The target is a GreA/GreB C-terminal domain-containing protein, of the transcription elongation factor family, from Candidatus Hydrogenedentes. The site is a group of β-strands bordered by loops and a helix, and the binder is a 113-residue nanobody. All structures and effects on binding described here are inferred by computation, and none has been observed experimentally.

Target sequence: MSTRQIVVTERDCETLHKRIELLTGGVDEDSWSSVRRLNEELNHATILHGEPVPDDVVTMNSSLILQDTQTHRERLCTLVYPGFLSGAPDHISVLSPLGTALLGSRVGETLVYEKDGGERRAVVVDIVYQPEAEGHAFL

Starting nanobody: DVQLQASGGGSVQAGGSLRLSCVASQNIFSFYAVGWYRQVPGSQRERVALIFGGYTKYAGSVEGRFTISRDNAKNSIYLQMNNLKPEDSAVYYCRANNKEAYWGQGTQVTVSS

Backbone model:
Amino acid sequence: MSTRQIVVTERDCETLHKRIELLTGGVDEDSWSSVRRLNEELNHATILHGEPVPDDVVTMNSSLILQDTQTHRERLCTLVYPGFLSGAPDHISVLSPLGTALLGSRVGETLVYEKDGGERRAVVVDIVYQPEAEGHAFL
Amino acid sequence: DVQLQASGGGSVQAGGSLRLSCVASQNIFSFYAVGWYRQVPGSQRERVALIFGGYTKYAGSVEGRFTISRDNAKNSIYLQMNNLKPEDSAVYYCRANNKEAYWGQGTQVTVSS
Repeated sequence: MSTRQIVVTERDCETLHKRIELLTGGVDEDSWSSVRRLNEELNHATILHGEPVPDDVVTMNSSLILQDTQTHRERLCTLVYPGFLSGAPDHISVLSPLGTALLGSRVGETLVYEKDGGERRAVVVDIVYQPEAEGHAFL
Repeated sequence: DVQLQASGGGSVQAGGSLRLSCVASQNIFSFYAVGWYRQVPGSQRERVALIFGGYTKYAGSVEGRFTISRDNAKNSIYLQMNNLKPEDSAVYYCRANNKEAYWGQGTQVTVSS
């Protein structure tokens, strides 16, 4: 089954491939499966080669408000590269099911991802910080 | 839990200015997205202005006219509203969001032609 079509910056795509390359040595099958899923999405992504990034697209290191569609609770979270640890609000690894679903998604889009053996749904309500919009894409 | 109290609403003529204030019961700048939302009867609340860290974001309809600011020492945020238009009439709410969303009580803004 093909993955959805997402929009990803060239820089994020290149950085993700480099990080995936670093992670594959000695990685167990669970990490391998999440890497395979992310690679499939990247392989089908529309890559922005220097074009302006739409300000409603979730990019790496974006901070956003995510709403659970069942409870309607909203939480602030940040999409991050694997291995980044912080005491800040919910950092969501791009290799997690939710993180893979977040990358390249747009404000208002309903996301479907696996959690605890079931299907979950969430909506990106707002992007509160997008590195590209603030001129911080090199971070 | 964070308690928020908004104030500063009122009536003004079109072209006028108002400044809203929101005071929090505790620090709202570490790990919170804080901002102002507004609601017209029968509609959903919409984001007007927001601060997260050092970054600000505005609704397109208010950009260039409204300015959000903060005072960390007073646990407060402000909304300076200039060149007000009748369509800016609404109840304005302040909000702080981390893993949970906390809302202040509304303050009415009415802009007459």

Numbering runs sequentially along each chain and follows no antibody scheme. The target's strands present hydrophobic residues such as I65, L76, V128 and Y129 alongside acidic E74 and D126, with P89 and D90 in a neighbouring loop. Every mutation is in the nanobody, and each variant is built on and compared with the reference, the best design so far.

## R95W and E100Q

With R95W and E100Q in CDR3, the modelled interaction gets much weaker. In the reference, R95 forms a salt bridge with target E74, and E100 forms one with target R73. Both replacements are uncharged, and the variant cannot be placed reliably on the target. Lost charge pairing is a plausible cause, although the bulk of tryptophan may also matter.

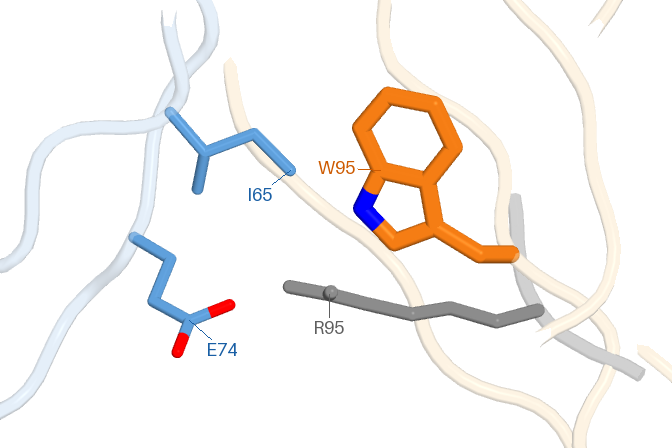
R95W near target I65 and E74, with the old side chain gray, the new one orange and target residues blue. Throughout, dashed lines are the polar contacts of just the one model drawn; a bond that most other predictions lack is treated as absent in the text.

## K57Y and N98T

The pair K57Y and N98T is predicted to be strongly deleterious. K57, in CDR2, pairs with target D126 and hydrogen-bonds to the backbone of target I127, while N98 makes a backbone-to-backbone hydrogen bond with target L76. The variant has no dependable pose. Threonine could in principle keep the backbone bond, whereas tyrosine cannot supply lysine's charge, so suspicion falls more on position 57.

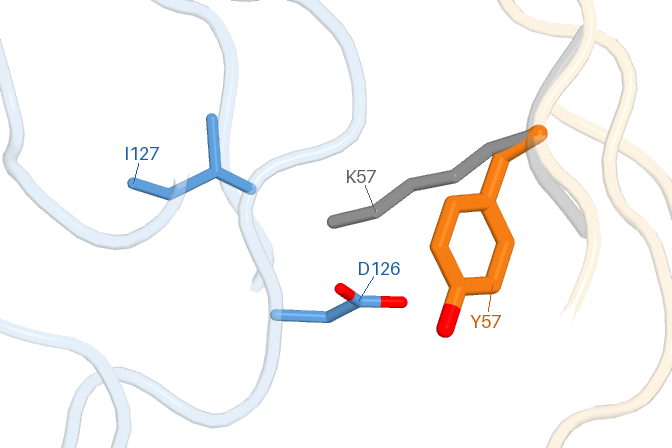
K57Y beside target D126 and I127, with the variant laid onto the earlier design's pose.

## F31L and F52L

Combining F31L and F52L gives a variant that ranks far worse. F31, in CDR1, rests against target A88 and P89, and F52, in CDR2, covers target S63, L76, V128 and Y129. No convincing complex emerges after the change. Leucine is hydrophobic but lacks the broad, flat face of phenylalanine, which at least one of these positions may need.

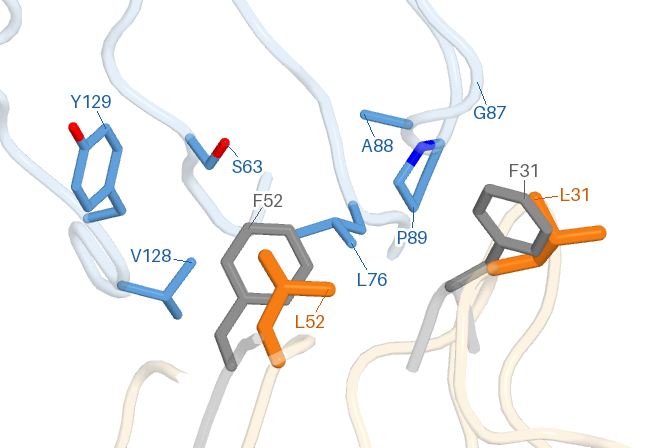
F52L and F31L among target S63, L76, A88, P89, V128 and Y129.

## L50G and T56N

The predicted effect of L50G with T56N is strongly negative. L50 lies against target V128, whereas T56 only grazes target E134. The variant's placement is uncertain, but glycine removes the hydrophobic side chain altogether and loosens the backbone, making it the likelier cause.

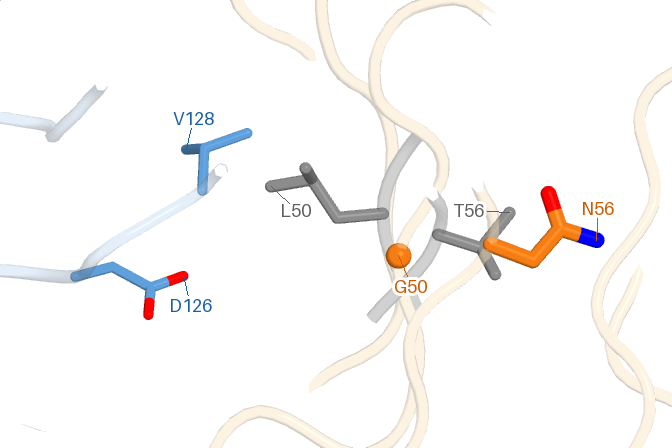
L50G and T56N, shown with target D126 and V128.

## L50Y and T56V

L50Y together with T56V also ranks far worse, again without a reliable pose. Tyrosine puts a larger, partly polar group where leucine meets target V128, and valine removes the hydroxyl of T56. Crowding at position 50 is possible, but a need for threonine at 56 would explain both this variant and the previous one.

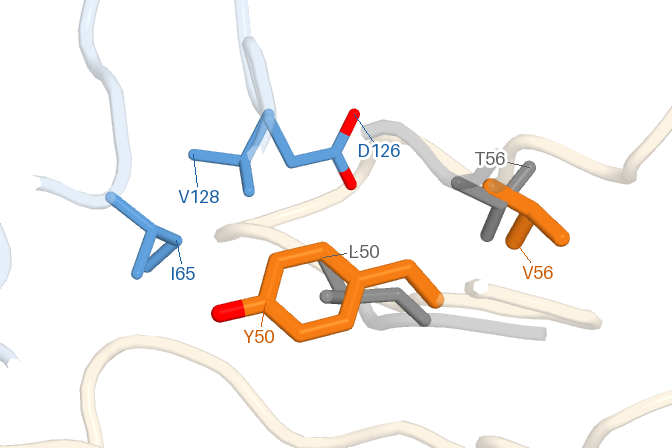
L50Y and T56V, shown with target I65, D126 and V128.

## L50F and F52W

When L50F and F52W are introduced, the modelled interaction weakens sharply. Both original residues touch target V128, and both replacements are larger. No trustworthy arrangement is found, perhaps because the enlarged rings cannot share this surface. Added hydrophobic area helps only where there is room for it.

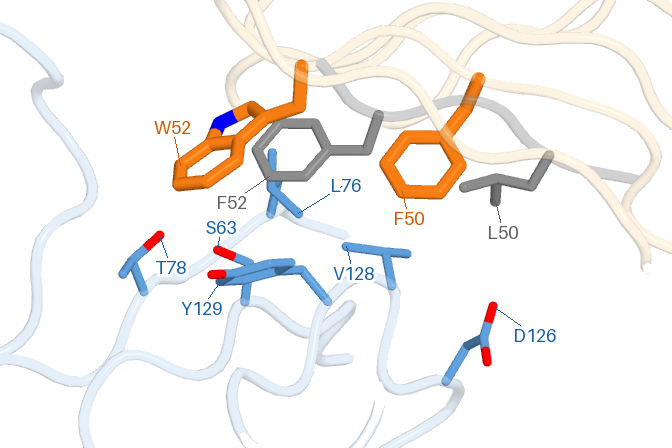
F52W and L50F facing target S63, L76, V128 and Y129.

## N97V

The single mutation N97V is predicted to be beneficial. Asparagine hydrogen-bonds to the backbone of target E74, whereas valine nestles against target I65, R75 and L76. Nanobody A101 also gains a backbone-to-backbone hydrogen bond with E74, so the target strand keeps a polar partner. A compact, branched hydrophobic residue appears to suit this spot, and the variant becomes the reference.

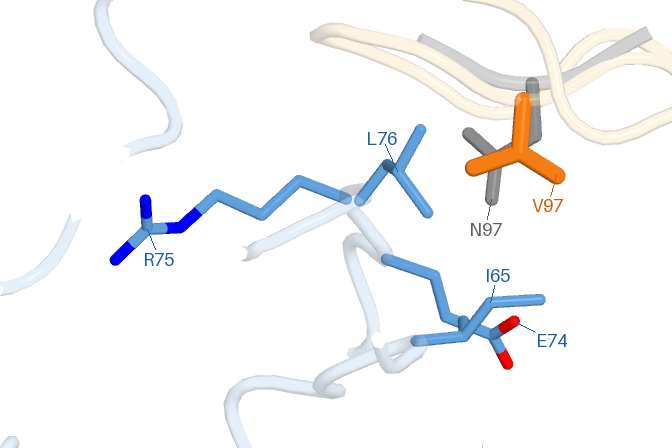
N97V beside target I65, E74, R75 and L76.

## G53K and N98Y

Adding G53K and N98Y makes the modelled interaction stronger. Neither glycine nor lysine at 53 makes a persistent target contact. Y98 retains the backbone hydrogen bond to target L76 and lays its ring against target L76, P89 and D90, while nanobody A33 gains contact with target V128. The ring's added surface is the likelier source of the gain, though it is not tested alone. Both mutations are carried forward.

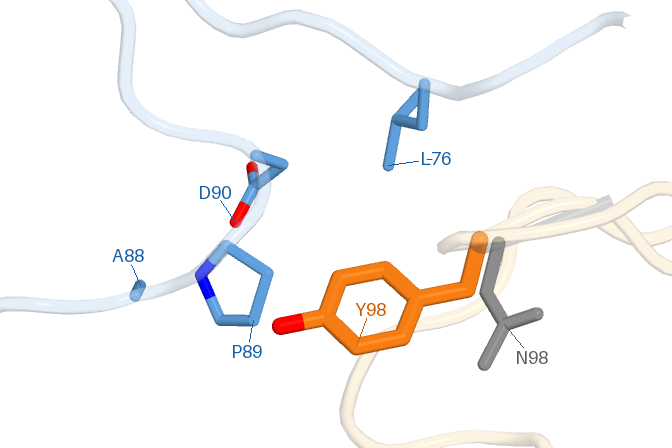
N98Y next to target L76, A88, P89 and D90.

## K57I and Y98F

The variant carrying K57I and Y98F ranks far worse. Isoleucine reaches target V128 but gives up the salt bridge to target D126 and the hydrogen bond to target I127. F98 keeps the backbone bond and the contacts with target P89 and D90, yet its ring leaves target L76; nanobody A33 also loses V128. As with K57Y, the result suggests that lysine's polar contacts matter, although the missing hydroxyl at 98 may contribute.

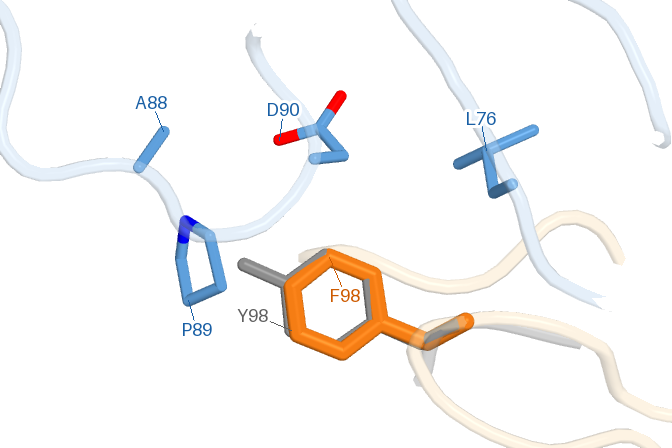
Y98F with target L76, A88, P89 and D90.

## Y55F and R95G

Y55F with R95G has a negative predicted effect. Phenylalanine still sits against target Y129, E134 and H136, but lacks the hydroxyl for hydrogen bonding to H136. Glycine abolishes the salt bridge with target E74 and offers no lasting contact instead. Either loss could account for the result.

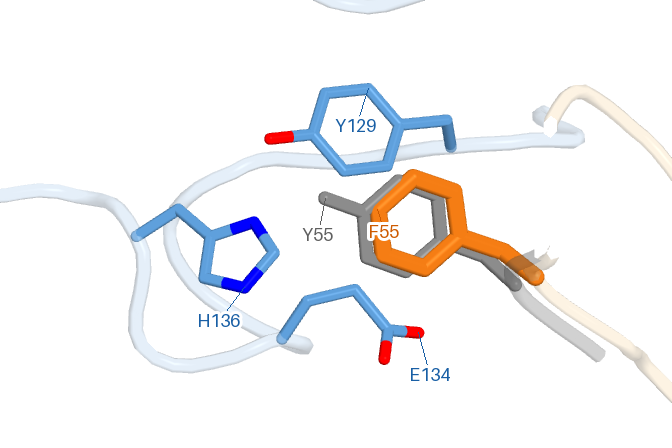
Y55F against target Y129, E134 and H136.

## R95I

On its own, R95I is predicted to be deleterious. Isoleucine only brushes target E74, with which arginine forms a salt bridge. Elsewhere, nanobody Y37 gains a hydrogen bond to target D126, V97 meets target L76 and A101 meets E74, while Y98 loses its side-chain contact with L76. These adjustments do not compensate. Because the mutation is isolated, it gives the clearest evidence for arginine at 95, most likely through its charge and reach.

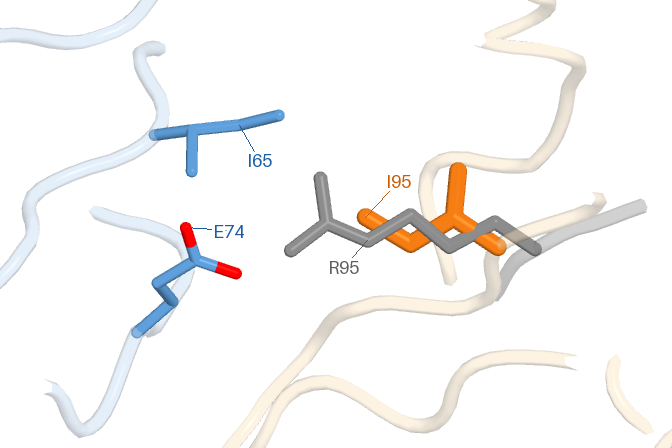
R95I near target I65 and E74.

## K99V and A101D

With K99V and A101D, the design ranks better. In the reference K99 touches target P89, whereas valine fits against target R75, P89 and D90. Its broader contact, and the removal of a positive charge near R75, may explain the gain. The other changes do not: D101 puts a negative charge close to target E74, which alanine only skims, nanobody E100 loses its salt bridge to target R73, and A33 draws away from target V128. Both mutations enter the reference, with their separate contributions unresolved.

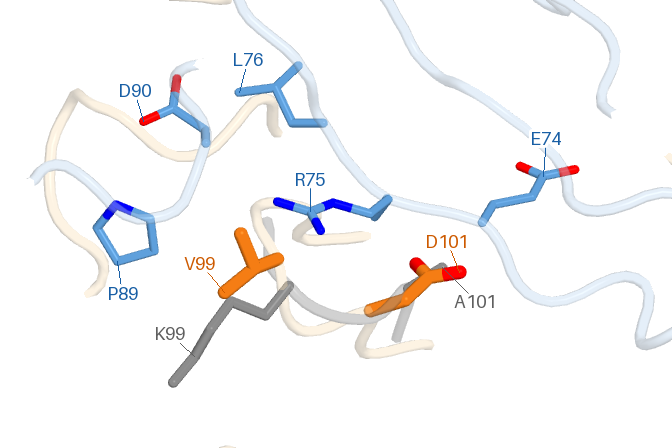
K99V and A101D beside target E74, R75, L76, P89 and D90.

## Y55L and D101N

Y55L combined with D101N is predicted to be about neutral. Leucine keeps contact with target Y129 and E134 but loses target H136, including the hydrogen bond. Asparagine removes the like-charge pairing with target E74 and makes only marginal contact there. A loss and a gain may cancel, or both may be small. The bond to H136 thus seems dispensable in this setting, and the reference is unchanged.

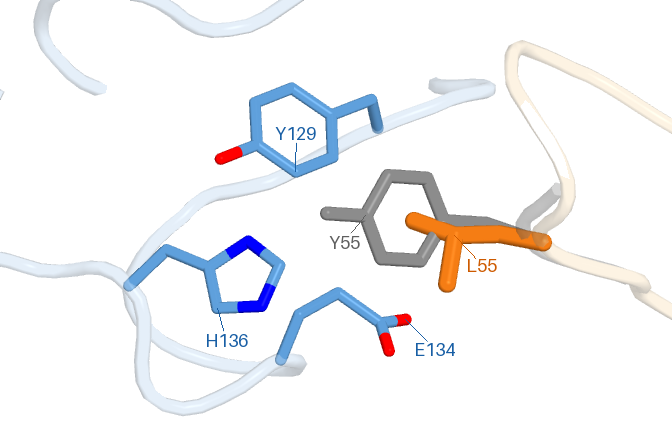
Y55L facing target Y129, E134 and H136.

## V97Q

V97Q weakens the modelled interaction. Glutamine still touches target I65 and adds a hydrogen bond to target E74, but loses valine's contact with target R75. As with the original asparagine, a polar amide seems to serve this position less well than a compact hydrophobic group, even when it finds a hydrogen-bonding partner.

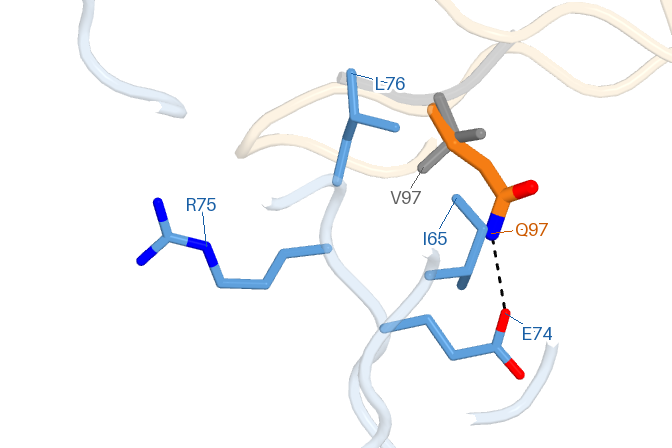
V97Q among target I65, E74, R75 and L76.

## R95T and D101L

The predicted effect of R95T and D101L is large and negative. L101 replaces the like-charge pairing with contacts to target I65, E74 and R75, but T95 has no stable target partner, and the nanobody shifts. Its Y32 now meets target L76 and D90, and its Y37 bonds to target D126. However, K57 loses its salt bridge to D126, and V97 leaves I65 and R75. Leucine may be displacing valine, compounding the loss of arginine.

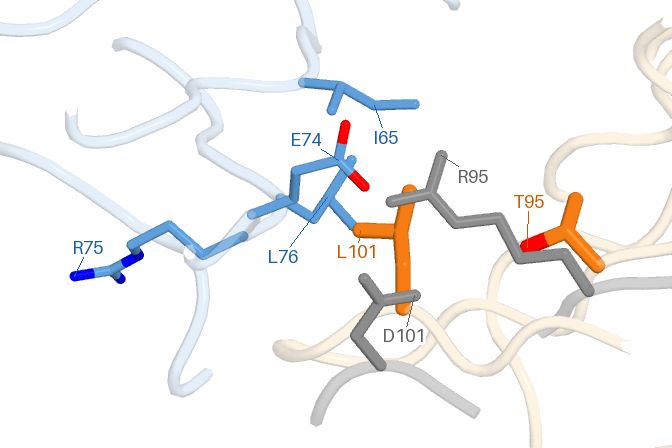
D101L and R95T, shown with target I65, E74, R75 and L76.

## A33N and F52M

A33N with F52M is predicted to be highly deleterious. A33 lies at the fringe of target L76 and V128, on the hydrophobic patch that F52 covers. The variant yields no credible pose. Asparagine brings a polar group to this patch, and methionine exchanges a rigid ring for a flexible chain; either could disturb the fit.

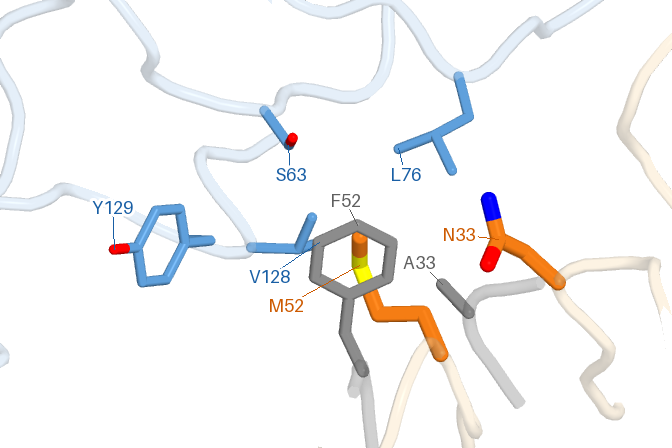
F52M and A33N near target S63, L76, V128 and Y129.

## A33L and R95H

The variant with A33L and R95H ranks far worse. Leucine makes fuller contact than alanine, reaching target I65 and V128, but histidine, shorter than arginine and mostly uncharged, scarcely reaches target E74. Nanobody V97 and D101 gain contacts with E74, including a hydrogen bond from D101 to its backbone. Meanwhile, V97 loses target I65, V99 loses target R75, and Y55 no longer rests against target H136. The missing salt bridge probably contributes, and leucine may crowd V97.

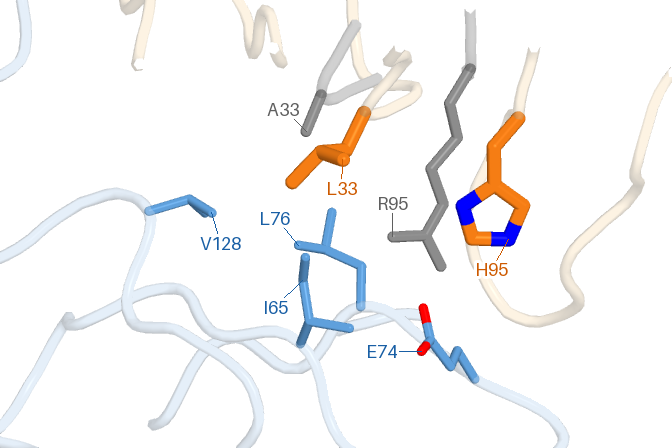
A33L and R95H with target I65, E74, L76 and V128.

## What the target asks of a binder

The best design carries G53K, N97V, N98Y, K99V and A101D. It ranks far better than the starting nanobody, and its interface is predicted with confidence.

Final nanobody: DVQLQASGGGSVQAGGSLRLSCVASQNIFSFYAVGWYRQVPGSQRERVALIFKGYTKYAGSVEGRFTISRDNAKNSIYLQMNNLKPEDSAVYYCRAVYVEDYWGQGTQVTVSS

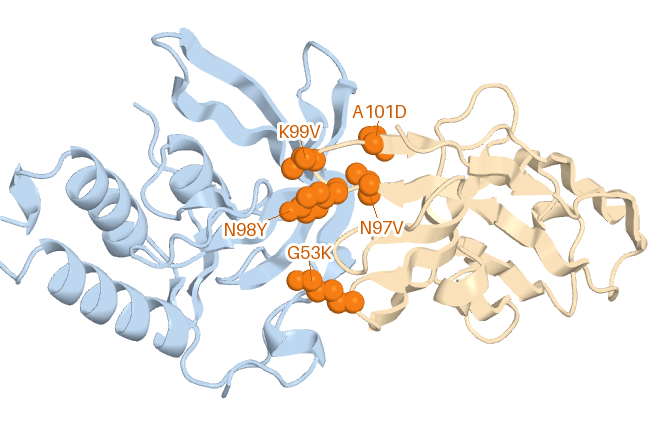
The final complex, with the target pale blue, the nanobody pale orange and the side chains that differ from the start as orange spheres.

The predictions favor a hydrophobic centre flanked by long, positively charged side chains. Nanobody R95 pairs with target E74, while K57 and framework R47 pair with target D126. The case for R95 is the most direct; K57 is changed only in pairs, and R47 is untested. Nanobody F52 covers target S63, L76, V128 and Y129, and every variant that replaces it or nearby L50 loses a reliable pose, though always with a second mutation present.

In CDR3, the models prefer valine at 97, against target I65 and R75. They also favor the designs with Y98, which binds the backbone of target L76 and in the final model hydrogen-bonds to target D90, and with V99, against target R75, P89 and D90. Position 55 appears to accept tyrosine or leucine against target Y129 and E134. Neither K53 nor D101 is shown to help in itself.

The changes to avoid, on these predictions, are removing the positive charge at 57 or 95, placing a polar amide at 97, and resizing the side chains at 33, 50 and 52. New contacts elsewhere do not rescue any variant that gives up the salt bridge between nanobody R95 and target E74.